An arginine on a loop of the target marks one end of this site, surrounded by aspartates and next to an alanine-rich helix. The target is 7,8-dihydroneopterin aldolase from the PVC group of bacteria, and the binder is a 115-residue nanobody. All structures and binding outcomes here were model outputs, and none was measured.

Target sequence: MHDTDRLELLGLEVACIIGDLPEERGREQRLLVDVSLTCDLTAAGASDALRDTVDYAALAAAIRAELRAARCQMIERAAECVARVCLDDPRVRSVRVRVEKQGAVPGLRAAAVTVTRQRGGGPA

Starting nanobody: EVQLVESGGGLVQAGESLRLSCAASGSISGFVIIGWYRQPPGKQREGVAAIFPRDNTAYAESVKGRFAISKANAKNTVYLQMNSLRPEDTAVYYCKVYTYTNPYWGQGTQVTVSS

Computed backbone of the complex, before any changes:
Amino acid sequence: MHDTDRLELLGLEVACIIGDLPEERGREQRLLVDVSLTCDLTAAGASDALRDTVDYAALAAAIRAELRAARCQMIERAAECVARVCLDDPRVRSVRVRVEKQGAVPGLRAAAVTVTRQRGGGPA
Amino acid sequence: EVQLVESGGGLVQAGESLRLSCAASGSISGFVIIGWYRQPPGKQREGVAAIFPRDNTAYAESVKGRFAISKANAKNTVYLQMNSLRPEDTAVYYCKVYTYTNPYWGQGTQVTVSS
């Protein structure tokens, strides 16, 4: 059993509303999203079949749709939204999400958050 | 804009079956991801079953072998067949879809499984 296998989506650009300043609520900015998923890759590696793996393209589309709809104020919230989308795929056991926002502060190239979330978890 | 309406929830005894339906207001053939989710009392919402492109289906470990997701494109309806129900399956069940541009949620249907 390969519980530590990971699939990664790297460099996903999302144009969305992000930020809490009044001028930010009416203009789209780009977020850069990296995702690292823990899932079992053994079946897909053996079968070479699409039905045995996480669909990267569908997941990327879902992440983009969710962030555009959410119109987040904070990148911490955006990261939570992305993590939730990934964990909505039942094959995903855990996810690490990095969200980067460029131009947040004069002289700073970017601000970024990284979150790690796991399936399930509430009190038993 | 897509509207989703769940039905088929209710109160049942452990070991019984229920079939949930999710009727969409338009064609479902263009959906990227179609899924069933549940929110148990006092817990976070969790994915139960999903259909990805080319009918690639996935199930949570806790429901494999008991639940089956399906769709009928001609009826614009998604189904969740739930067999061998357990008290821990008690939750509000939601259908959710992603198009290429938007997520859409139904309002949910309550499933209660008594021992």

Numbering runs sequentially along each chain, without an antibody scheme. Substitutions always refer to the binder, and each mutant was built on and compared with the running best. Both chains have a D55 and an A58, so watch which is meant.

## Mutant 1: I33Y/N56V

I33 in CDR1 rested against target A58. N56 in CDR2 hydrogen-bonded to target R91 and the backbone of L50 and T53, and lay against R51.

The predicted effect was strongly negative, and the mutant could not be placed reliably. Valine cannot make side-chain hydrogen bonds and tyrosine may have crowded the helix, so either could have been responsible.

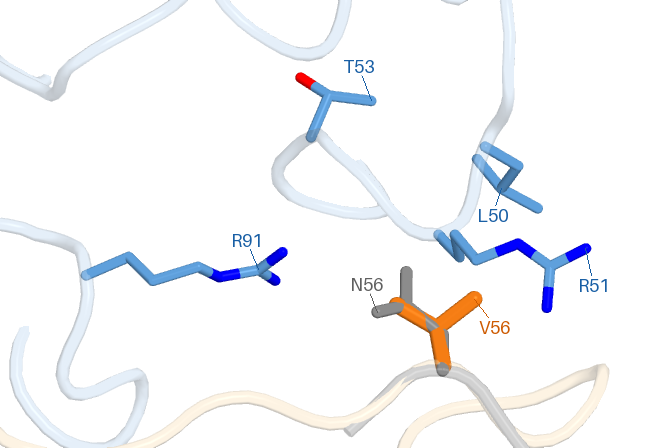
N56V beside target L50, R51, T53 and R91, with the old side chain gray, the new one orange and target residues blue. These views use one predicted model apiece and draw its polar contacts as dashes; the text goes by what most predictions agree on, which may be fewer bonds.

## Mutant 2: P53H/Y100M

P53 in CDR2 touched target A58, while Y100 in CDR3 covered target A61 on the same helix.

This pair was predicted to impair binding, and no trustworthy arrangement emerged. Losing proline may have loosened CDR2, or flexible methionine may have covered the helix less well than a flat ring.

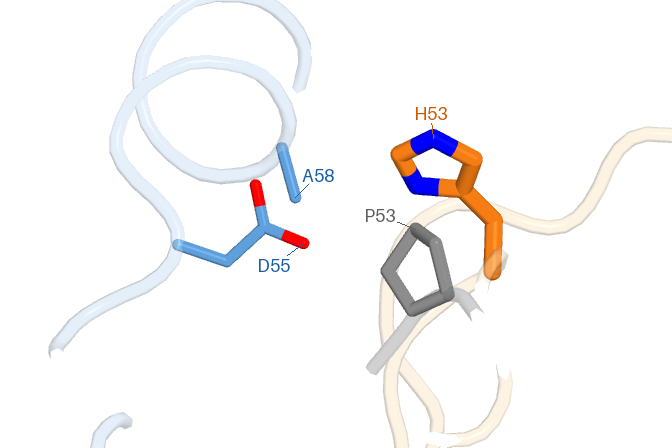
P53H near target D55 and A58.

## Mutant 3: A58R/P103L

The binder's A58, in CDR2, was tucked against target P90 and R91. P103 in CDR3 met target A65 and A69.

The predicted effect was negative, with the binding geometry left uncertain. Arginine would bring bulk and positive charge next to target R91, a plausible problem, although removing the CDR3 proline could also have mattered.

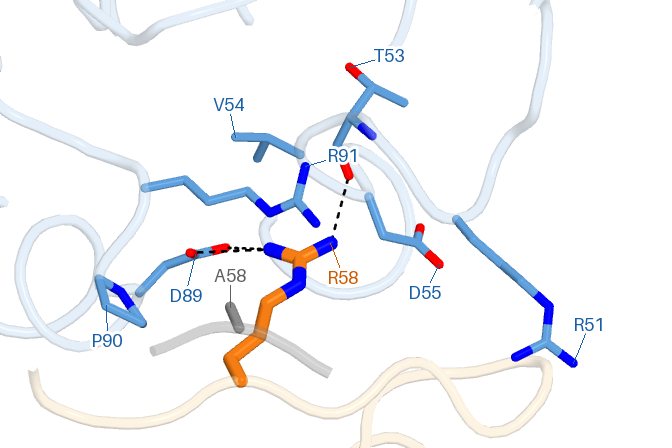
Binder A58R with target residues including D89, P90 and R91.

## Mutant 4: V32L/F52Q

V32 in CDR1 contacted target A58, and F52 in CDR2 lay against target D55, D89 and R91.

Predicted binding was essentially unchanged, so the starting design remained the running best. L32 reached target A61 as well as A58. Q52 stayed against target D55 and hydrogen-bonded to its backbone, and to D89 and R91. These gains may have offset the loss of the aromatic ring.

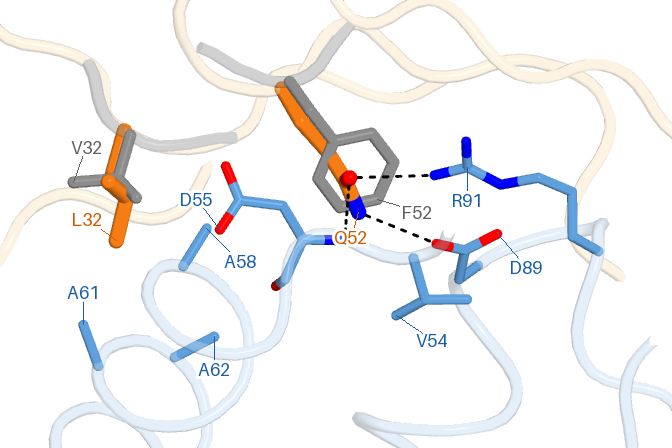
F52Q and V32L with target D55, A58, A61, D89 and R91.

## Mutant 5: N56E/A58I

N56 held its hydrogen bonds to target L50, T53 and R91, with binder A58 nearby against P90 and R91.

The substitutions were predicted to impair binding. E56 formed a salt bridge with target R91, but lost the backbone hydrogen bonds and sat close to the like charge of target D55. I58 kept alanine's partners. Elsewhere, F52 left target D89 and R91, and binder K96 lost its salt bridge to D88. The new ion pair apparently could not make up for these losses.

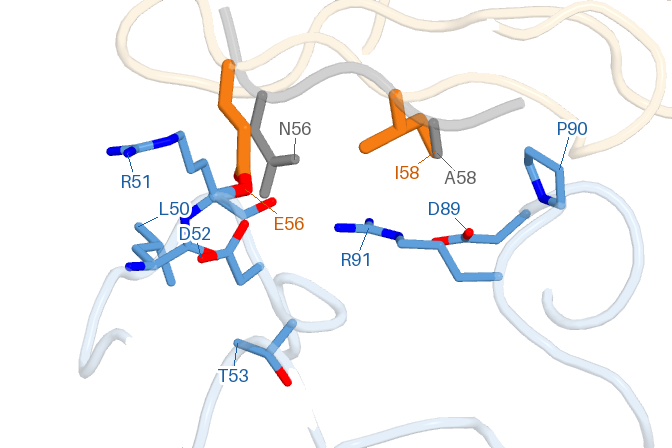
N56E and binder A58I with target L50, R51, T53, P90 and R91.

## Mutant 6: F52Y/T57I

F52 lay across target D55, D89 and R91, whereas T57, also in CDR2, only grazed R91.

The predicted effect was positive, and this became the running best. Y52 kept the ring's contacts and added a hydrogen bond to target D89, although binder Y98 lost touch with target V85. I57 remained peripheral. A hydroxyl suited to the nearby carboxylate is the likeliest explanation, but it was not tested alone.

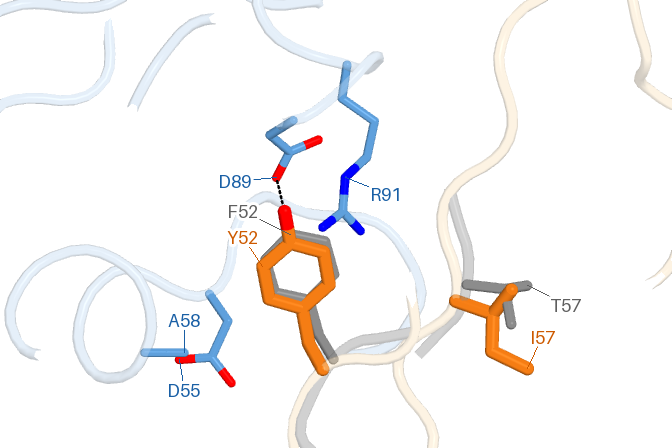
F52Y and T57I with target D55, A58, D89 and R91.

## Mutant 7: D55Y/N56R

The binder's D55, in CDR2, hydrogen-bonded through its backbone to target R51. Next to it, N56 linked target L50, T53 and R91.

Binding was predicted to suffer badly. Y55 found no lasting partner. R56 lay against target L50 and R51 and kept the bond to the L50 backbone, but lost those to T53 and R91. Its positive charge sat near R91, probably adding repulsion.

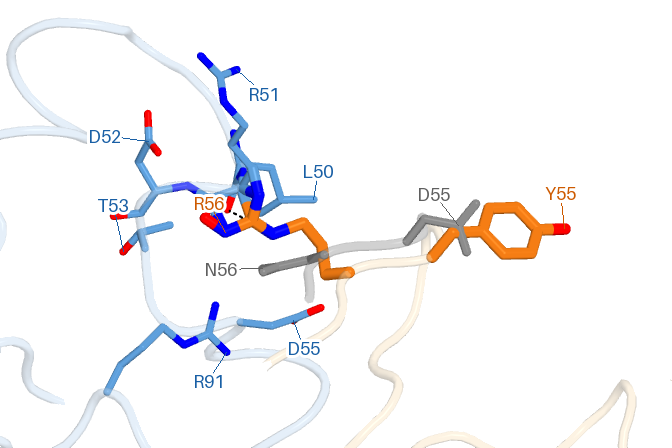
N56R and binder D55Y with target L50, R51, T53, D55 and R91.

## Mutant 8: T99E/N102V

T99 and N102, both in CDR3, made only glancing contact with target A65.

The pair was predicted to impair binding. E99 had no consistent contact, and V102 still only brushed A65. Farther away, V32 and P53 came off target A58, and Y52 off target D55. Altered CDR3 shape may have shifted the whole binder, but the local contacts did not explain the result.

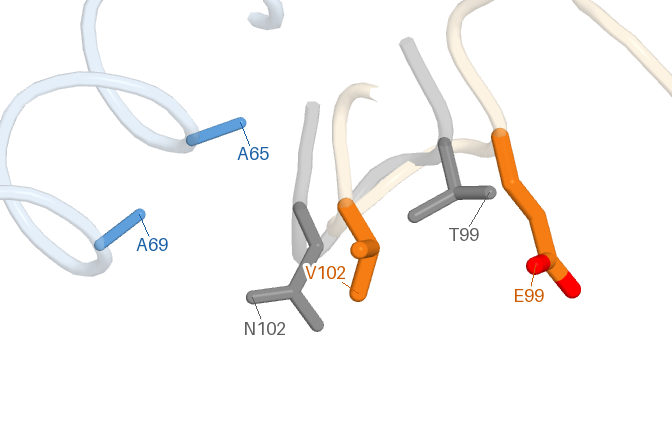
N102V and T99E near target A65 and A69.

## Mutant 9: Y52N/A58L

Y52 contacted target D55, D89 and R91, with a hydrogen bond to D89. Binder A58 adjoined target P90 and R91.

The predicted effect was sharply negative, and no dependable complex was obtained. Glutamine had been tolerated at 52 alongside V32L, so a ring did not seem essential. Asparagine may have been too short, or leucine too large for position 58.

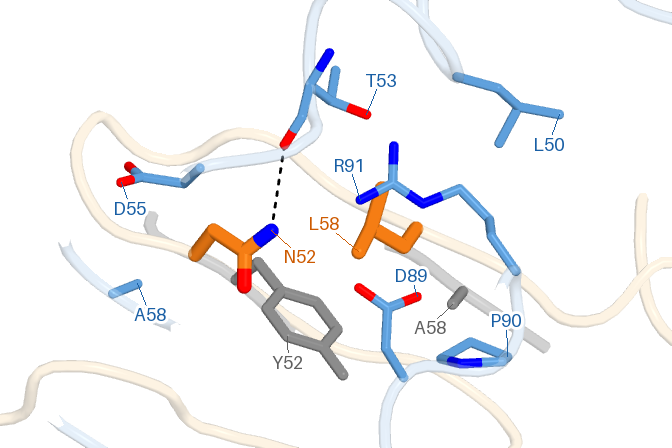
Y52N and binder A58L with target D55, D89, P90 and R91.

## Mutant 10: D55N/Y98E

Binder D55 made its backbone hydrogen bond to target R51. Y98 in CDR3 lay over target A62 and hydrogen-bonded to E66.

These substitutions were predicted to impair binding severely, leaving the pose unresolved. Glutamate at 98 would remove the ring and put negative charge near target E66 and D88. That seems more damaging than the conservative D55N, though their effects were not separated.

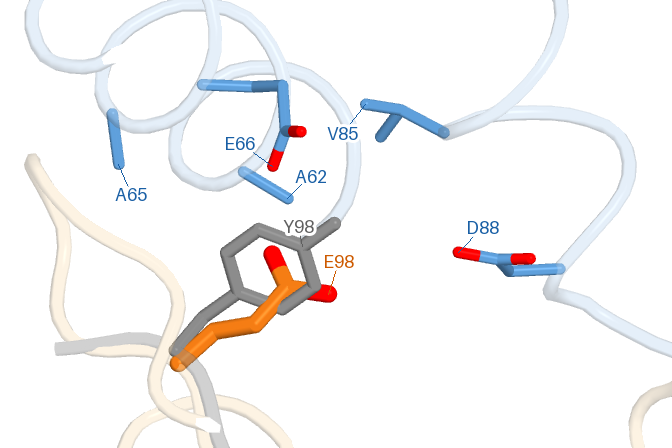
Y98E, with the mutant laid onto the earlier design's pose, near target A62, E66, V85 and D88.

## Mutant 11: A58W/Y100L

Binder A58 sat against target P90 and R91, and Y100 against target A61.

A large negative effect was predicted, without a credible placement. Tryptophan probably needed more room than the target loop allowed, while leucine gave up the broad ring over A61.

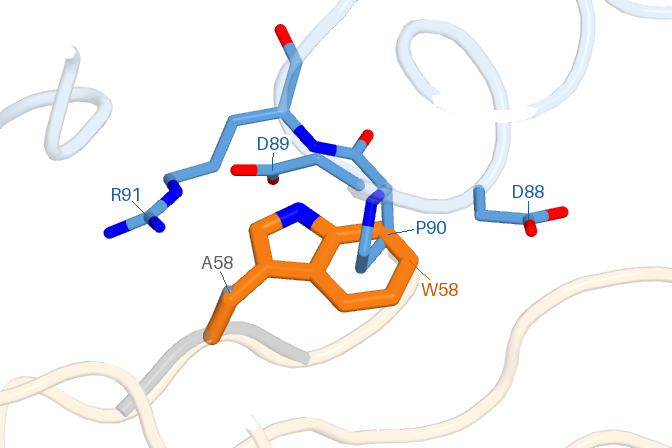
Binder A58W, with the mutant laid onto the earlier design's pose, beside target D88, D89, P90 and R91.

## Mutant 12: V32L/T101E

V32 touched target A58, and T101 in CDR3 just skimmed target A65.

The pair was predicted to improve binding and was carried forward as the running best. L32 extended to target A61, Y98 regained V85, and E101 stayed marginal. Leucine plausibly covered the helix's small methyl side chains better than valine. However, V32L had brought no net gain alongside F52Q, so either that partner masked a benefit or E101 contributed here.

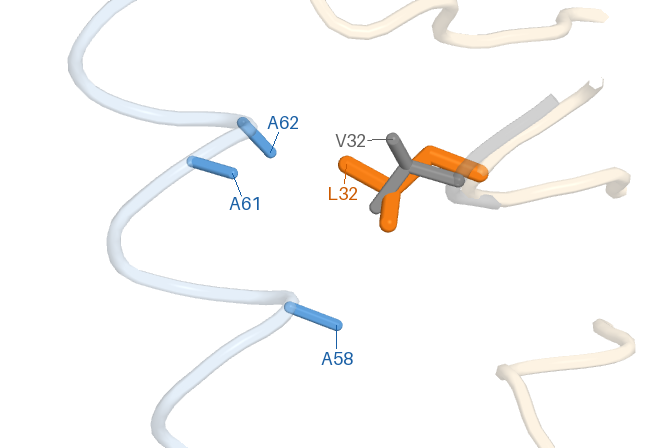
V32L against target A58, A61 and A62.

## Mutant 13: I34L/N102A

I34 in CDR1 had no persistent target contact, and N102 lightly brushed target A65 and A69.

The predicted effect was positive, making this the running best. L34 and A102 were no more engaged than their predecessors, but other residues rearranged. L32 gained target A62, and Y98 switched its hydrogen bond from target E66 to D88. Binder K96 lost its salt bridge to E66, and I33 left target A58. Any benefit was probably indirect, through how the loops sat.

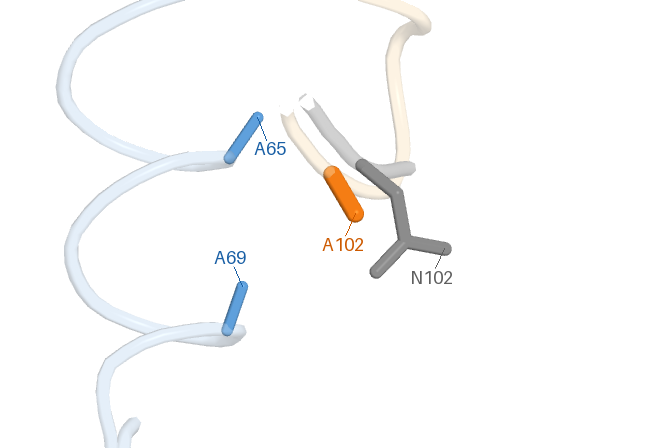
N102A near target A65 and A69.

## Mutant 14: N56R/P103V

N56 still bonded to target L50, T53 and R91, while P103 now rested against target E66.

Binding was predicted to be heavily impaired. R56 touched target L50 and formed a salt bridge with target D55, but asparagine's hydrogen bonds were gone. V103 stayed against E66. The contacts of I33, K96 and Y98 lost in the previous mutant returned, while L32 left target A58 and A62 and Y52 lost its packing against D89. Again, a salt bridge seemed a poor replacement for the asparagine network.

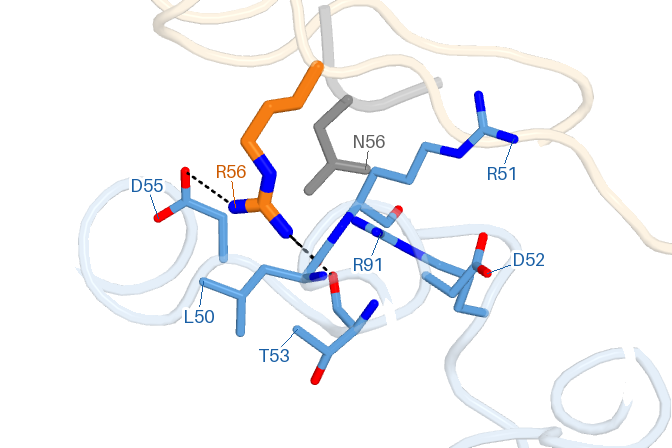
N56R with target L50, R51, T53, D55 and R91.

## Mutant 15: N56S/Y100E

N56 tied into the target loops around L50 and R91, and Y100 covered target A61.

The predicted effect was strongly negative. S56 retained only contact with target R51, and E100 left A61, scarcely reaching A65. Y98 regained its bond to target E66, but L32 lost target A58 and A62, and binder R54 lost a salt bridge to target D55. Weakening CDR2 and CDR3 together probably unsettled the interface.

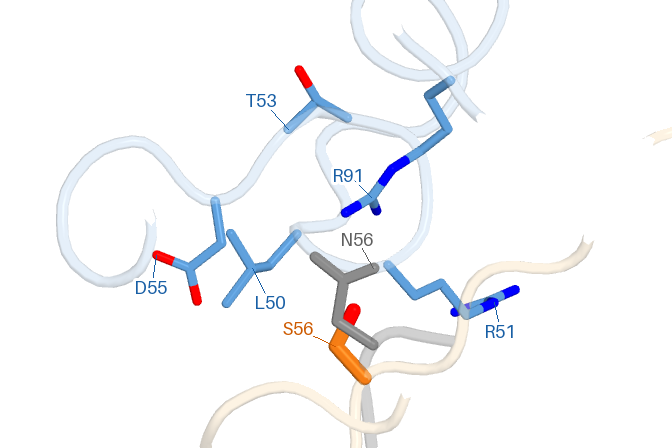
N56S with target L50, R51, T53, D55 and R91.

## Mutant 16: D55G/N56S

Binder D55 by now only grazed target R51, while N56 kept its full network.

The mutant was predicted to impair binding. G55 remained marginal. This time S56 hydrogen-bonded to target R91 and the T53 backbone, but missed L50. Y52 gained contact with target A58, and R54 again lost its salt bridge. Serine seemed able to do only part of asparagine's job, and glycine may have loosened the turn.

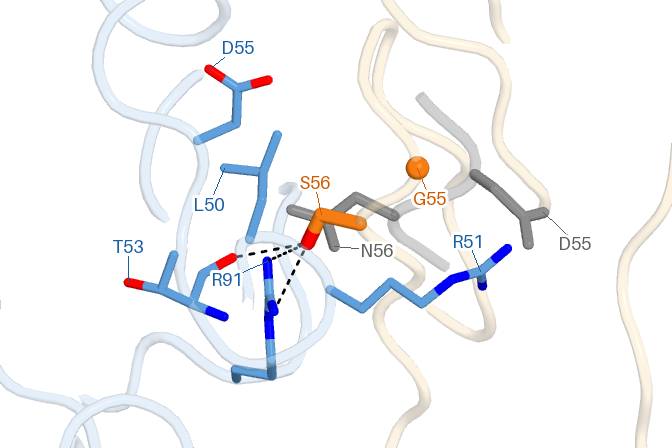
N56S and binder D55G with target L50, R51, T53, D55 and R91.

## What the target wants

The overall best was mutant 13, carrying V32L/I34L/F52Y/T57I/T101E/N102A. It was predicted to bind far better than the start, with moderate confidence in the modelled interface.

Final nanobody: EVQLVESGGGLVQAGESLRLSCAASGSISGFLILGWYRQPPGKQREGVAAIYPRDNIAYAESVKGRFAISKANAKNTVYLQMNSLRPEDTAVYYCKVYTYEAPYWGQGTQVTVSS

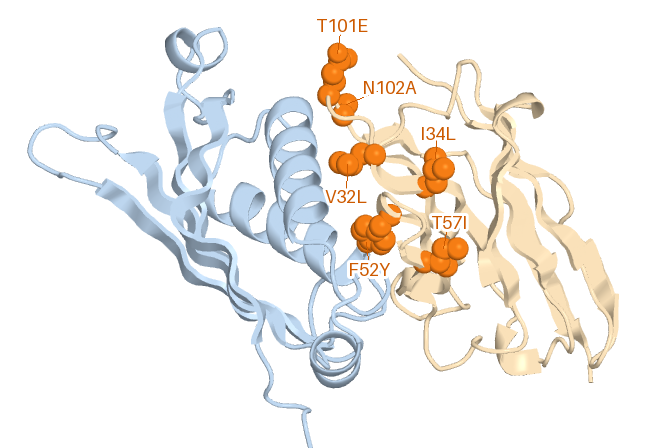
The final complex, with the target pale blue, the binder pale orange and side chains that differ from the start as orange spheres.

Substitutions always came in pairs, so preferences at single positions are inferences. In CDR2, the predictions favored N56, whose compact, neutral amide bonded to target R91 and the L50 and T53 backbone. Every mutant replacing it fared worse. They also favored tyrosine at 52 to hydrogen-bond with target D89, and a small alanine at 58 against P90 and R91. Binder P53 met target A58, and R54 paired with target D55.

Along the helix, the predictions favored nonpolar cover: L32 over target A58, A61 and A62, Y98 over A62 and nearby V85, and Y100 over A61, with P103 retained beside E66. Target D88 took a salt bridge from K96, a hydrogen bond from Y98 and contact from framework Y37, while framework Q44 bonded to the target G122 backbone.

The predictions argued against enlarging binder position 58, putting glutamate at 98 or 100, replacing binder D55 or the prolines at 53 and 103, and trading the hydrogen bonds of N56 for a salt bridge.